# Nanobody mutations against a bacterial DUF4258 domain-containing protein

The site on this bacterial DUF4258 domain-containing protein mixes hydrophobic side chains with charged groups and exposed backbone, spread over helices, loops and a strand. A binder must cover the nonpolar surface without leaving polar groups buried and unpaired.

Target sequence: MNFRISQHALDEIQRRAIPFNLLKSVLEKPQQIIPEKNGRHAYQSQVDFGSGKFFLLRAIVADDNDPAVVVTVYRTRKIKKYWKTL

Starting nanobody (VHH) sequence: EVQLVESGGGLVQAGGSLRLSCAASGFLFKYTYTGWYRQAPGKQRVVVASIFGFGGAEYANSVKGRFTISRDNAKNTVYLQMNSLKPEDTAVYYCARYILTQEGWTESWGQGTQVTVSS

Folding the sequences together gives this model.
Amino acid sequence: MNFRISQHALDEIQRRAIPFNLLKSVLEKPQQIIPEKNGRHAYQSQVDFGSGKFFLLRAIVADDNDPAVVVTVYRTRKIKKYWKTL
Amino acid sequence: EVQLVESGGGLVQAGGSLRLSCAASGFLFKYTYTGWYRQAPGKQRVVVASIFGFGGAEYANSVKGRFTISRDNAKNTVYLQMNSLKPEDTAVYYCARYILTQEGWTESWGQGTQVTVSS
Repeated sequence: MNFRISQHALDEIQRRAIPFNLLKSVLEKPQQIIPEKNGRHAYQSQVDFGSGKFFLLRAIVADDNDPAVVVTVYRTRKIKKYWKTL
Repeated sequence: EVQLVESGGGLVQAGGSLRLSCAASGFLFKYTYTGWYRQAPGKQRVVVASIFGFGGAEYANSVKGRFTISRDNAKNTVYLQMNSLKPEDTAVYYCARYILTQEGWTESWGQGTQVTVSS
């Protein structure tokens, strides 16, 4: 799947220093895809930054487009808030 | 159009140091990731260190405290300072740069530089 990156998402990626290898991974091989507001989806994965401490990396994607549009990206320690337990 | 030139590899004894350089030409630094990756014989290429914009550096656990990534914007160059080298650090080291735009991203890879650490 091809992705376009909104200007807001570009700014957030830079501001939050999101590692590109992790961003690429969550967009191409997300561990979960969760419905969000306005017909968007959260592509998300639990990631380890090398300290043994996991963050949830979330990309909000408008994937009813071709190419899909990355609206924003962020990481959070609040995994239980967003993670869907199976 | 974008070219990446790695340099600084070589043969070094365990406990020694090397400084790798990744010089780029033909592009701006805006929205640029630089990552150092390595591939040992028979192994997959893995990330070693990365740096983006004004954010901090990220390191693999196996090199944390021994390796330091840095950038020199005036020279359009990213460095990997490798200290306390071990034989298991022996690999081909690659520089990769990713330029993020609204159209997605463009990736560029260097040809790699060999680092050999003798015991």

Nothing here is measured: all structures and effects on binding are computed. Numbering is sequential along each chain and follows no antibody scheme. Every mutation is in the binder, and each trial is compared with the running best, initially the starting nanobody.

## Trial 1: Y31L

Predicted binding after Y31L remains comparable. In CDR1, Y31 hydrogen-bonds to target Q7 and D11 and rests against L10 and Q14. Leucine keeps the packing but loses both bonds, while binder K64 gains one to the backbone of target G50. Packing may therefore be enough here, or the new bond may compensate. Y31 stays.

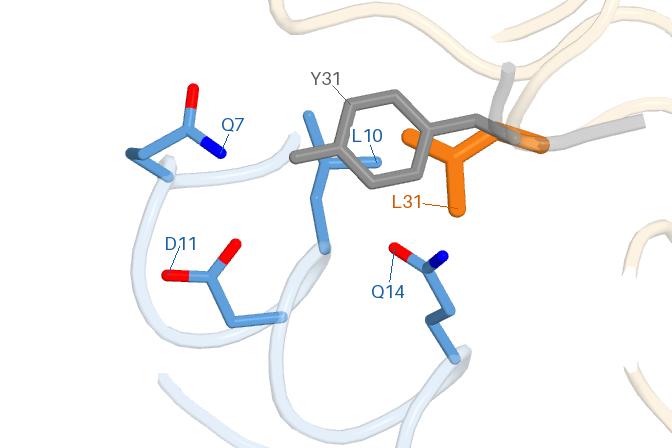
Y31L beside target Q7, L10, D11 and Q14, with the old side chain gray, the new one orange and target residues blue. Here and below, any dashes link polar atoms that lie close in one sampled model; the text counts only contacts that most of the models share.

## Trial 2: Y31H and Y33L

The Y31H/Y33L variant loses much of its predicted affinity and is set aside. Y33, also in CDR1, normally lies along target I18, P19 and F20 and hydrogen-bonds to the I18 backbone. Replacing both tyrosines leaves no reliable binding geometry, and neither mutation can be blamed alone.

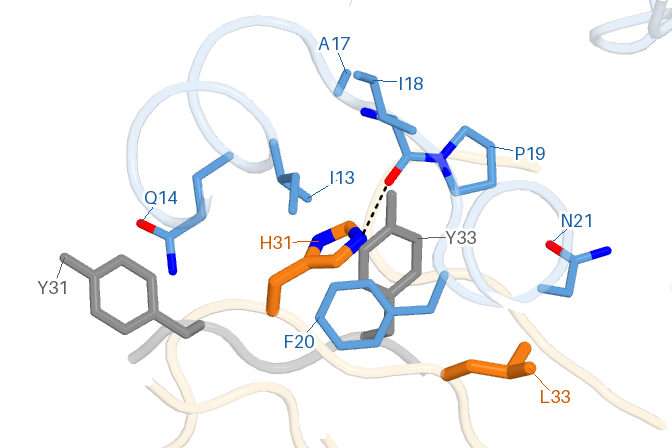
Y31H and Y33L near target Q14, I18, P19 and F20.

## Trial 3: Y31F and Y33P

Versus the running best, Y31F with Y33P is predicted to bind far worse. Phenylalanine lacks the hydroxyl for bonding to target Q7 and D11, while proline removes the aromatic ring beside P19 and F20 and may distort the binder's backbone. The new contacts are uncertain, and both tyrosines stay.

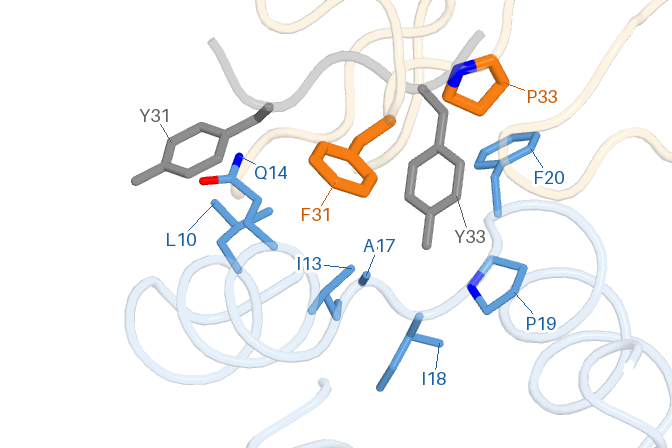
Y31F and Y33P near target L10, Q14, I18 and F20.

## Trial 4: T101L and G104R

If you make T101L and G104R, modelled binding goes down sharply. In CDR3, T101 only grazes target I5 and L10, and G104 grazes F3, R4 and I5. Larger residues might crowd this strand or reshape the binder's loop, but no dependable complex is available to show it. Neither is kept.

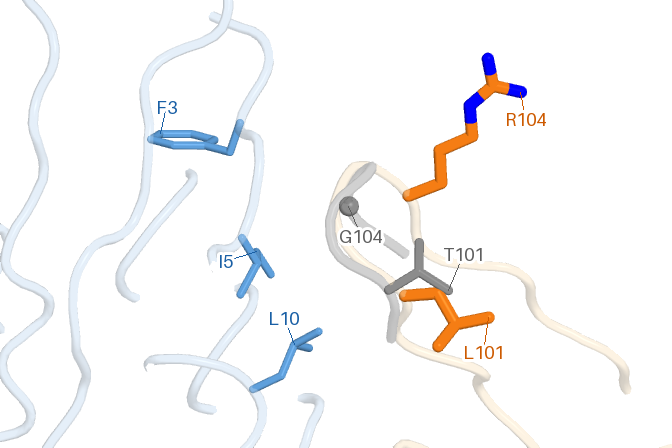
T101L and G104R near target F3, I5 and L10.

## Trial 5: E58N and W105F

Here E58N with W105F greatly lowers predicted binding. E58 in CDR2 contacts target P19 and F49, while W105 in CDR3 spans I5, F20, K24 and L27. The variant cannot be placed with confidence, and this trial alone cannot say which patch suffers. The pair is dropped.

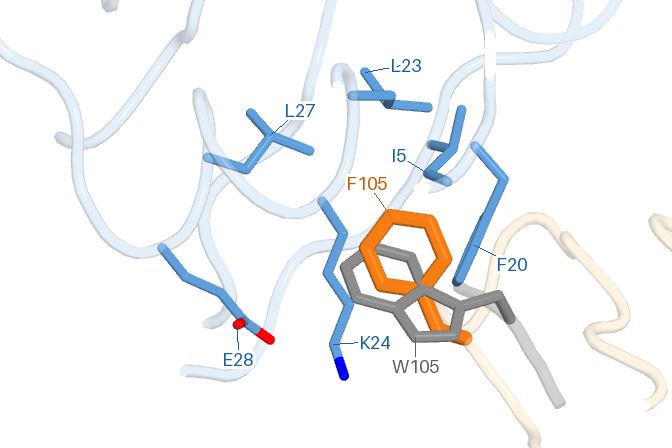
W105F among target I5, F20, K24 and L27.

## Trial 6: Y31M and Y33N

Computed binding after Y31M and Y33N deteriorates severely, so neither is retained. The rings that cover target L10, Q14 and the I18 to F20 stretch are gone, and the binder's position becomes unclear. Since Y31L is tolerated, losing Y33 is a plausible common cause in the CDR1 pairs, though none isolates it.

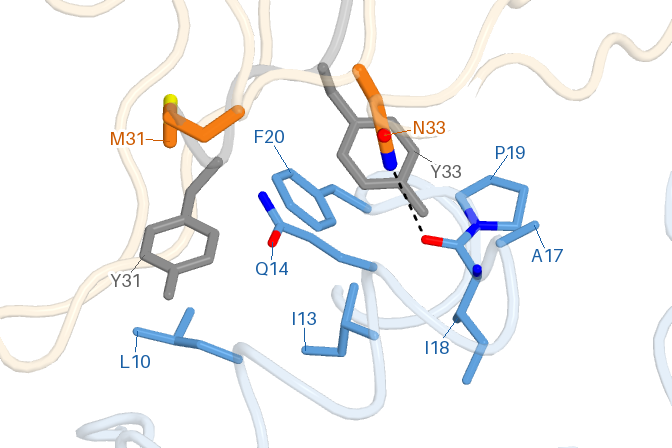
Y31M and Y33N near target L10, Q14, P19 and F20.

## Trial 7: L100G

The L100G variant suffers a large loss of predicted affinity. L100 in CDR3 sits in a hydrophobic cluster of target I5, L10, I13 and F20. Glycine yields no trustworthy complex, probably because it offers no side chain to fill this space. L100 stays.

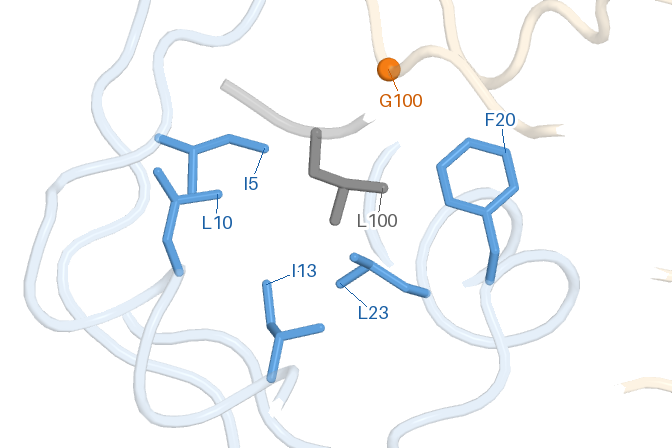
L100G laid onto the earlier design's pose, with target I5, L10, I13 and F20.

## Trial 8: W105F

Versus the running best, W105F alone is predicted to bind far worse and is discarded. Its contacts are unresolved, but the smaller ring probably cannot cover target I5, F20, K24 and L27 as tryptophan does. This mutation could account for the loss in trial 5.

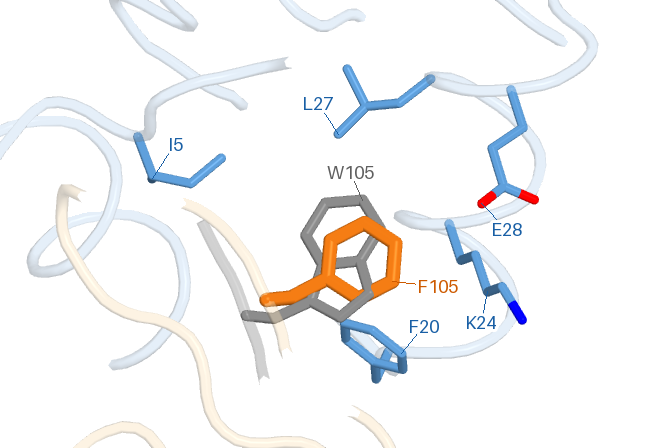
W105F beside target I5, F20, K24, L27 and E28.

## Trial 9: S50K

If you make S50K, expected binding goes down steeply. S50 in CDR2 just brushes target P19, and the lysine variant has no clear placement. A long, charged side chain may not fit where serine does, so light contact need not mean spare room. S50 stays.

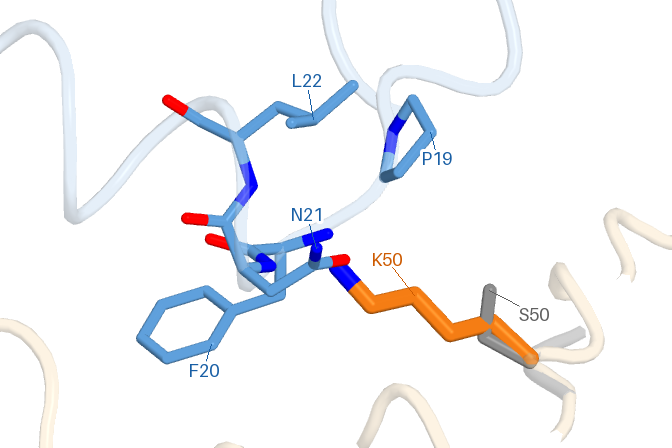
S50K laid onto the earlier design's pose, with target P19, F20, N21 and L22.

## Trial 10: F52W and E58N

Here F52W with E58N strongly raises predicted binding. In CDR2, F52 contacts target I13 and Q14. Tryptophan keeps these, reaches A17 and F20, and hydrogen-bonds to the I18 backbone. N58 keeps target P19, gives up F49 and bonds to the A17 backbone. Elsewhere, binder Y33 gains a hydrogen bond to target N21, and binder N61 pairs backbone to backbone with target G50.

Both new side chains carry NH donors that the old ones lack, which plausibly suits the target loop's carbonyls. The credit cannot be divided here, and both enter the running best.

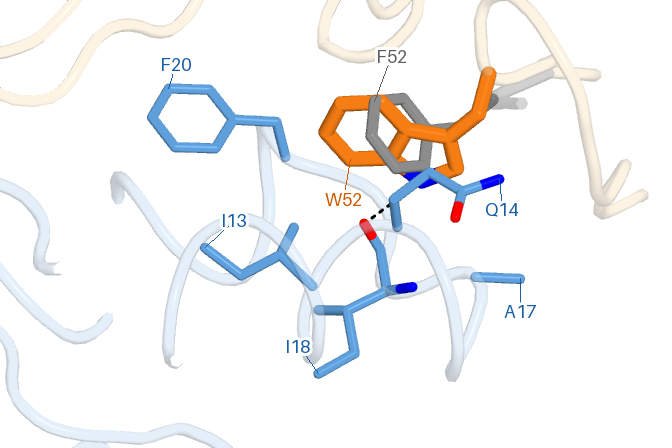
F52W against target I13, Q14, A17, I18 and F20.

## Trial 11: Q102V and W105F

Modelled binding after Q102V and W105F deteriorates greatly. Q102 in CDR3 hydrogen-bonds to target Q7 and the I5 backbone, and W105 now covers target F3, F20, K24 and L27. The variant's contacts cannot be trusted. W105F is already damaging alone, so we learn little about valine, and neither is kept.

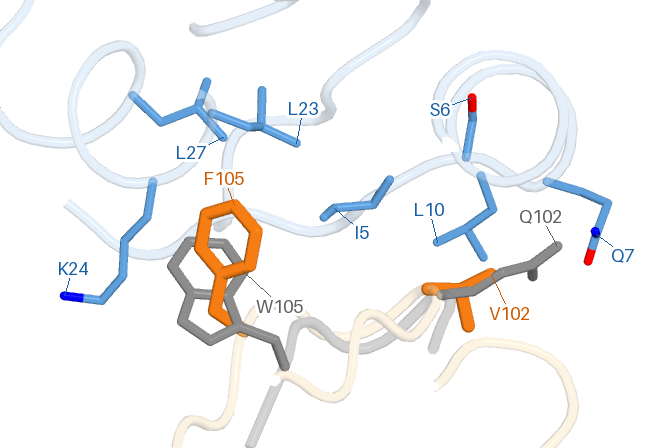
Q102V and W105F near target I5, Q7, K24 and L27.

## Trial 12: W52I

The W52I variant loses predicted affinity. Isoleucine still meets target I13, Q14 and A17, but misses F20 and cannot donate the hydrogen bond to I18. The bond from binder N61 to target G50 also disappears. Tryptophan's reach and ring NH thus appear useful in their own right, and W52 stays.

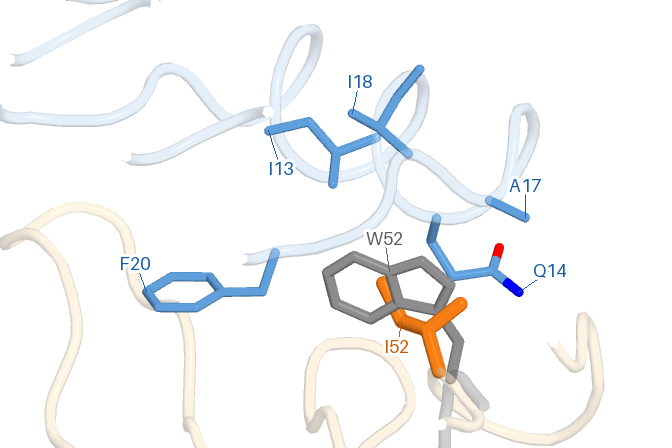
W52I beside target I13, Q14, A17, I18 and F20.

## Trial 13: L100W

Versus the running best, L100W is expected to bind far worse, with no well-defined complex. Tryptophan is probably too bulky for leucine's place among target I5, L10, I13 and F20. Together with L100G, this suggests that fit matters as well as hydrophobicity. Leucine remains.

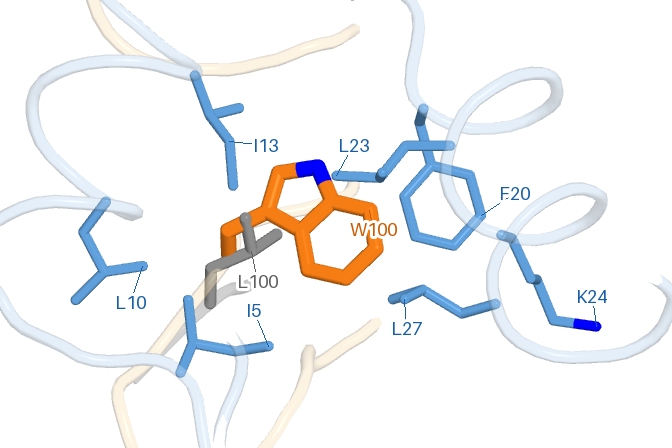
L100W among target I5, L10, I13 and F20.

## Trial 14: Q102L

If you make Q102L, predicted binding stays about the same. Leucine preserves the backbone-to-backbone bond with target I5, loses the hydrogen bond to Q7, and lies against S6, Q7 and L10. The added packing may offset the lost bond. The running best keeps Q102.

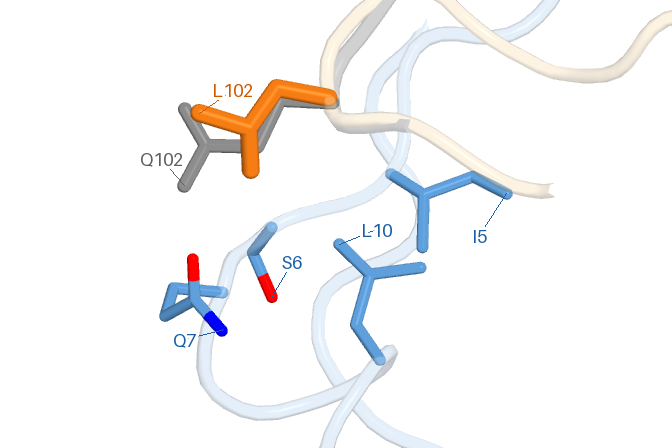
Q102L beside target I5, S6, Q7 and L10.

## Trial 15: L100T and G104R

Here L100T with G104R lowers computed binding drastically. Threonine offers less nonpolar surface to the cluster around target I13 and F20, and arginine adds bulk where glycine skirts target R4, possibly repelling it. Without a reliable structure, either explanation is tentative. Both mutations are dropped.

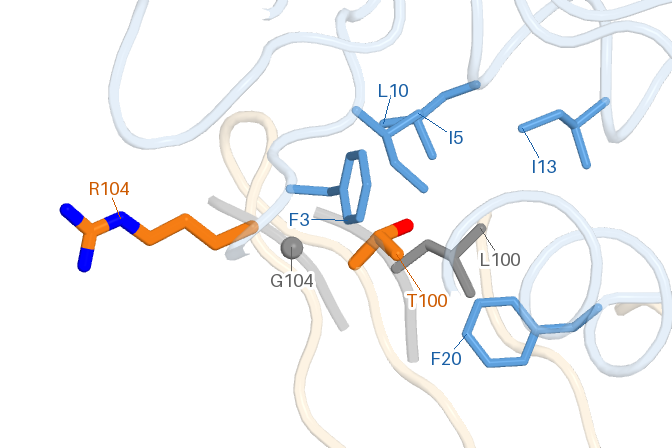
L100T and G104R near target F3, I5, L10, I13 and F20.

## Trial 16: F54N

Predicted binding after F54N improves. F54 in CDR2 makes only glancing contact with target Q14, whereas asparagine settles against it. A compact amide may suit this polar neighbour better than a hydrophobic ring, although no new hydrogen bond appears. F54N is carried forward.

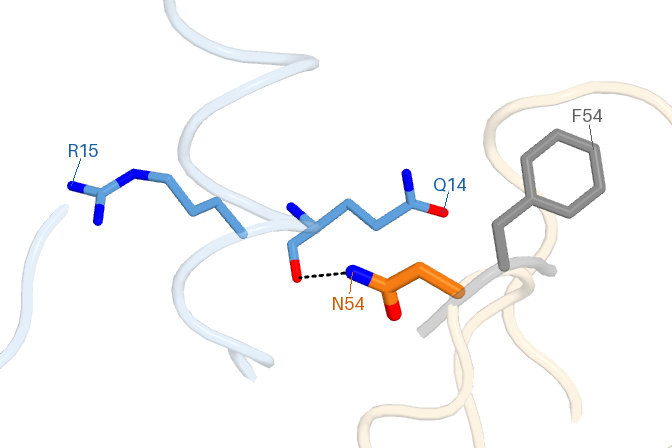
F54N beside target Q14 and R15.

## Trial 17: Y31V

The Y31V variant loses a great deal of predicted affinity. Valine gives up the hydrogen bonds to target Q7 and D11 and scarcely reaches L10 and Q14. Leucine, tolerated in the starting design, loses the same bonds but keeps the packing, so reach seems to be the difference. Y31 stays.

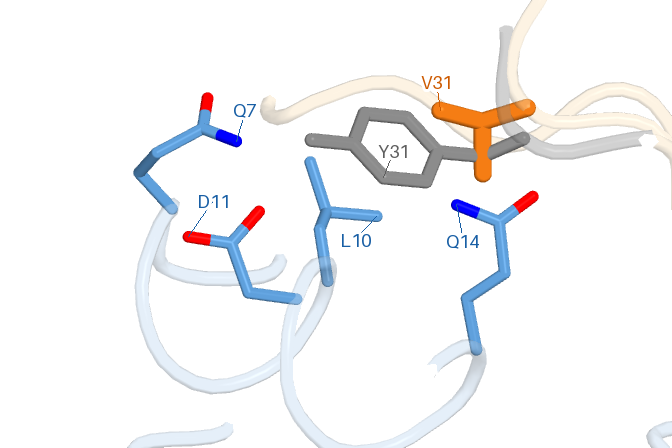
Y31V near target Q7, L10, D11 and Q14.

## Trial 18: G53T

Versus the running best, G53T is predicted to bind better and is kept. At this CDR2 position, both residues only skim target Q14, so local contacts do not explain the gain. Binder A60 newly contacts target G50, which may reflect a stiffer loop or a small shift of the binder.

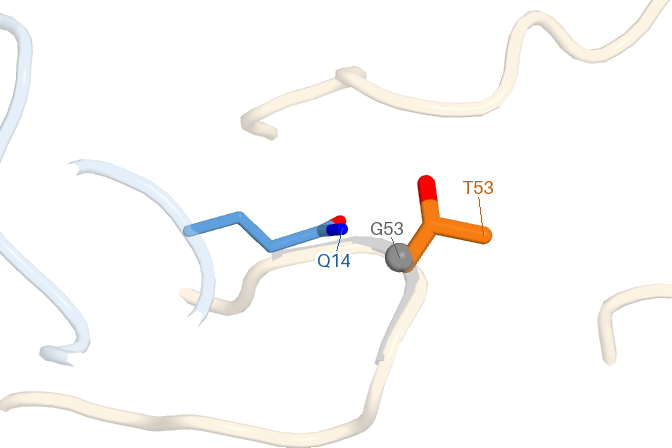
G53T beside target Q14.

## The design with F52W, G53T, F54N and E58N

The best design overall has this sequence: EVQLVESGGGLVQAGGSLRLSCAASGFLFKYTYTGWYRQAPGKQRVVVASIWTNGGANYANSVKGRFTISRDNAKNTVYLQMNSLKPEDTAVYYCARYILTQEGWTESWGQGTQVTVSS

It is predicted to bind far better than the start, and its interface is modelled with confidence.

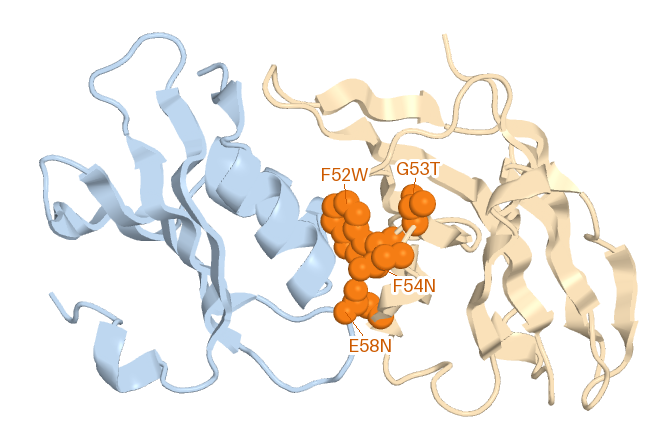
The whole final complex, with the target pale blue, the binder pale orange and side chains that differ from the start as orange spheres.

## What this target wants from a binder

The predictions favor closely fitted hydrophobic residues in CDR3: leucine at 100 among target I5, L10, I13 and F20, and tryptophan at 105 across F3, F20, K24 and L27. Binder position 102 pairs with the target I5 backbone as either glutamine or leucine. Binder E103 forms a salt bridge with target R4, though its contribution is untested.

In CDR2, they favor tryptophan at 52 and asparagine at 58, which bond to the backbone of target I18 and A17 respectively, with threonine at 53 and asparagine at 54 near target Q14. In CDR1, position 31 appears to need the reach of tyrosine or leucine. Y33, which meets target P19, F20 and N21, is best retained, although the evidence comes only from paired mutations.

The predictions argue against shrinking W52 or W105, making L100 much smaller or larger, and placing valine at 31 or lysine at 50. Arginine at 104 is also suspect, but is never tested alone.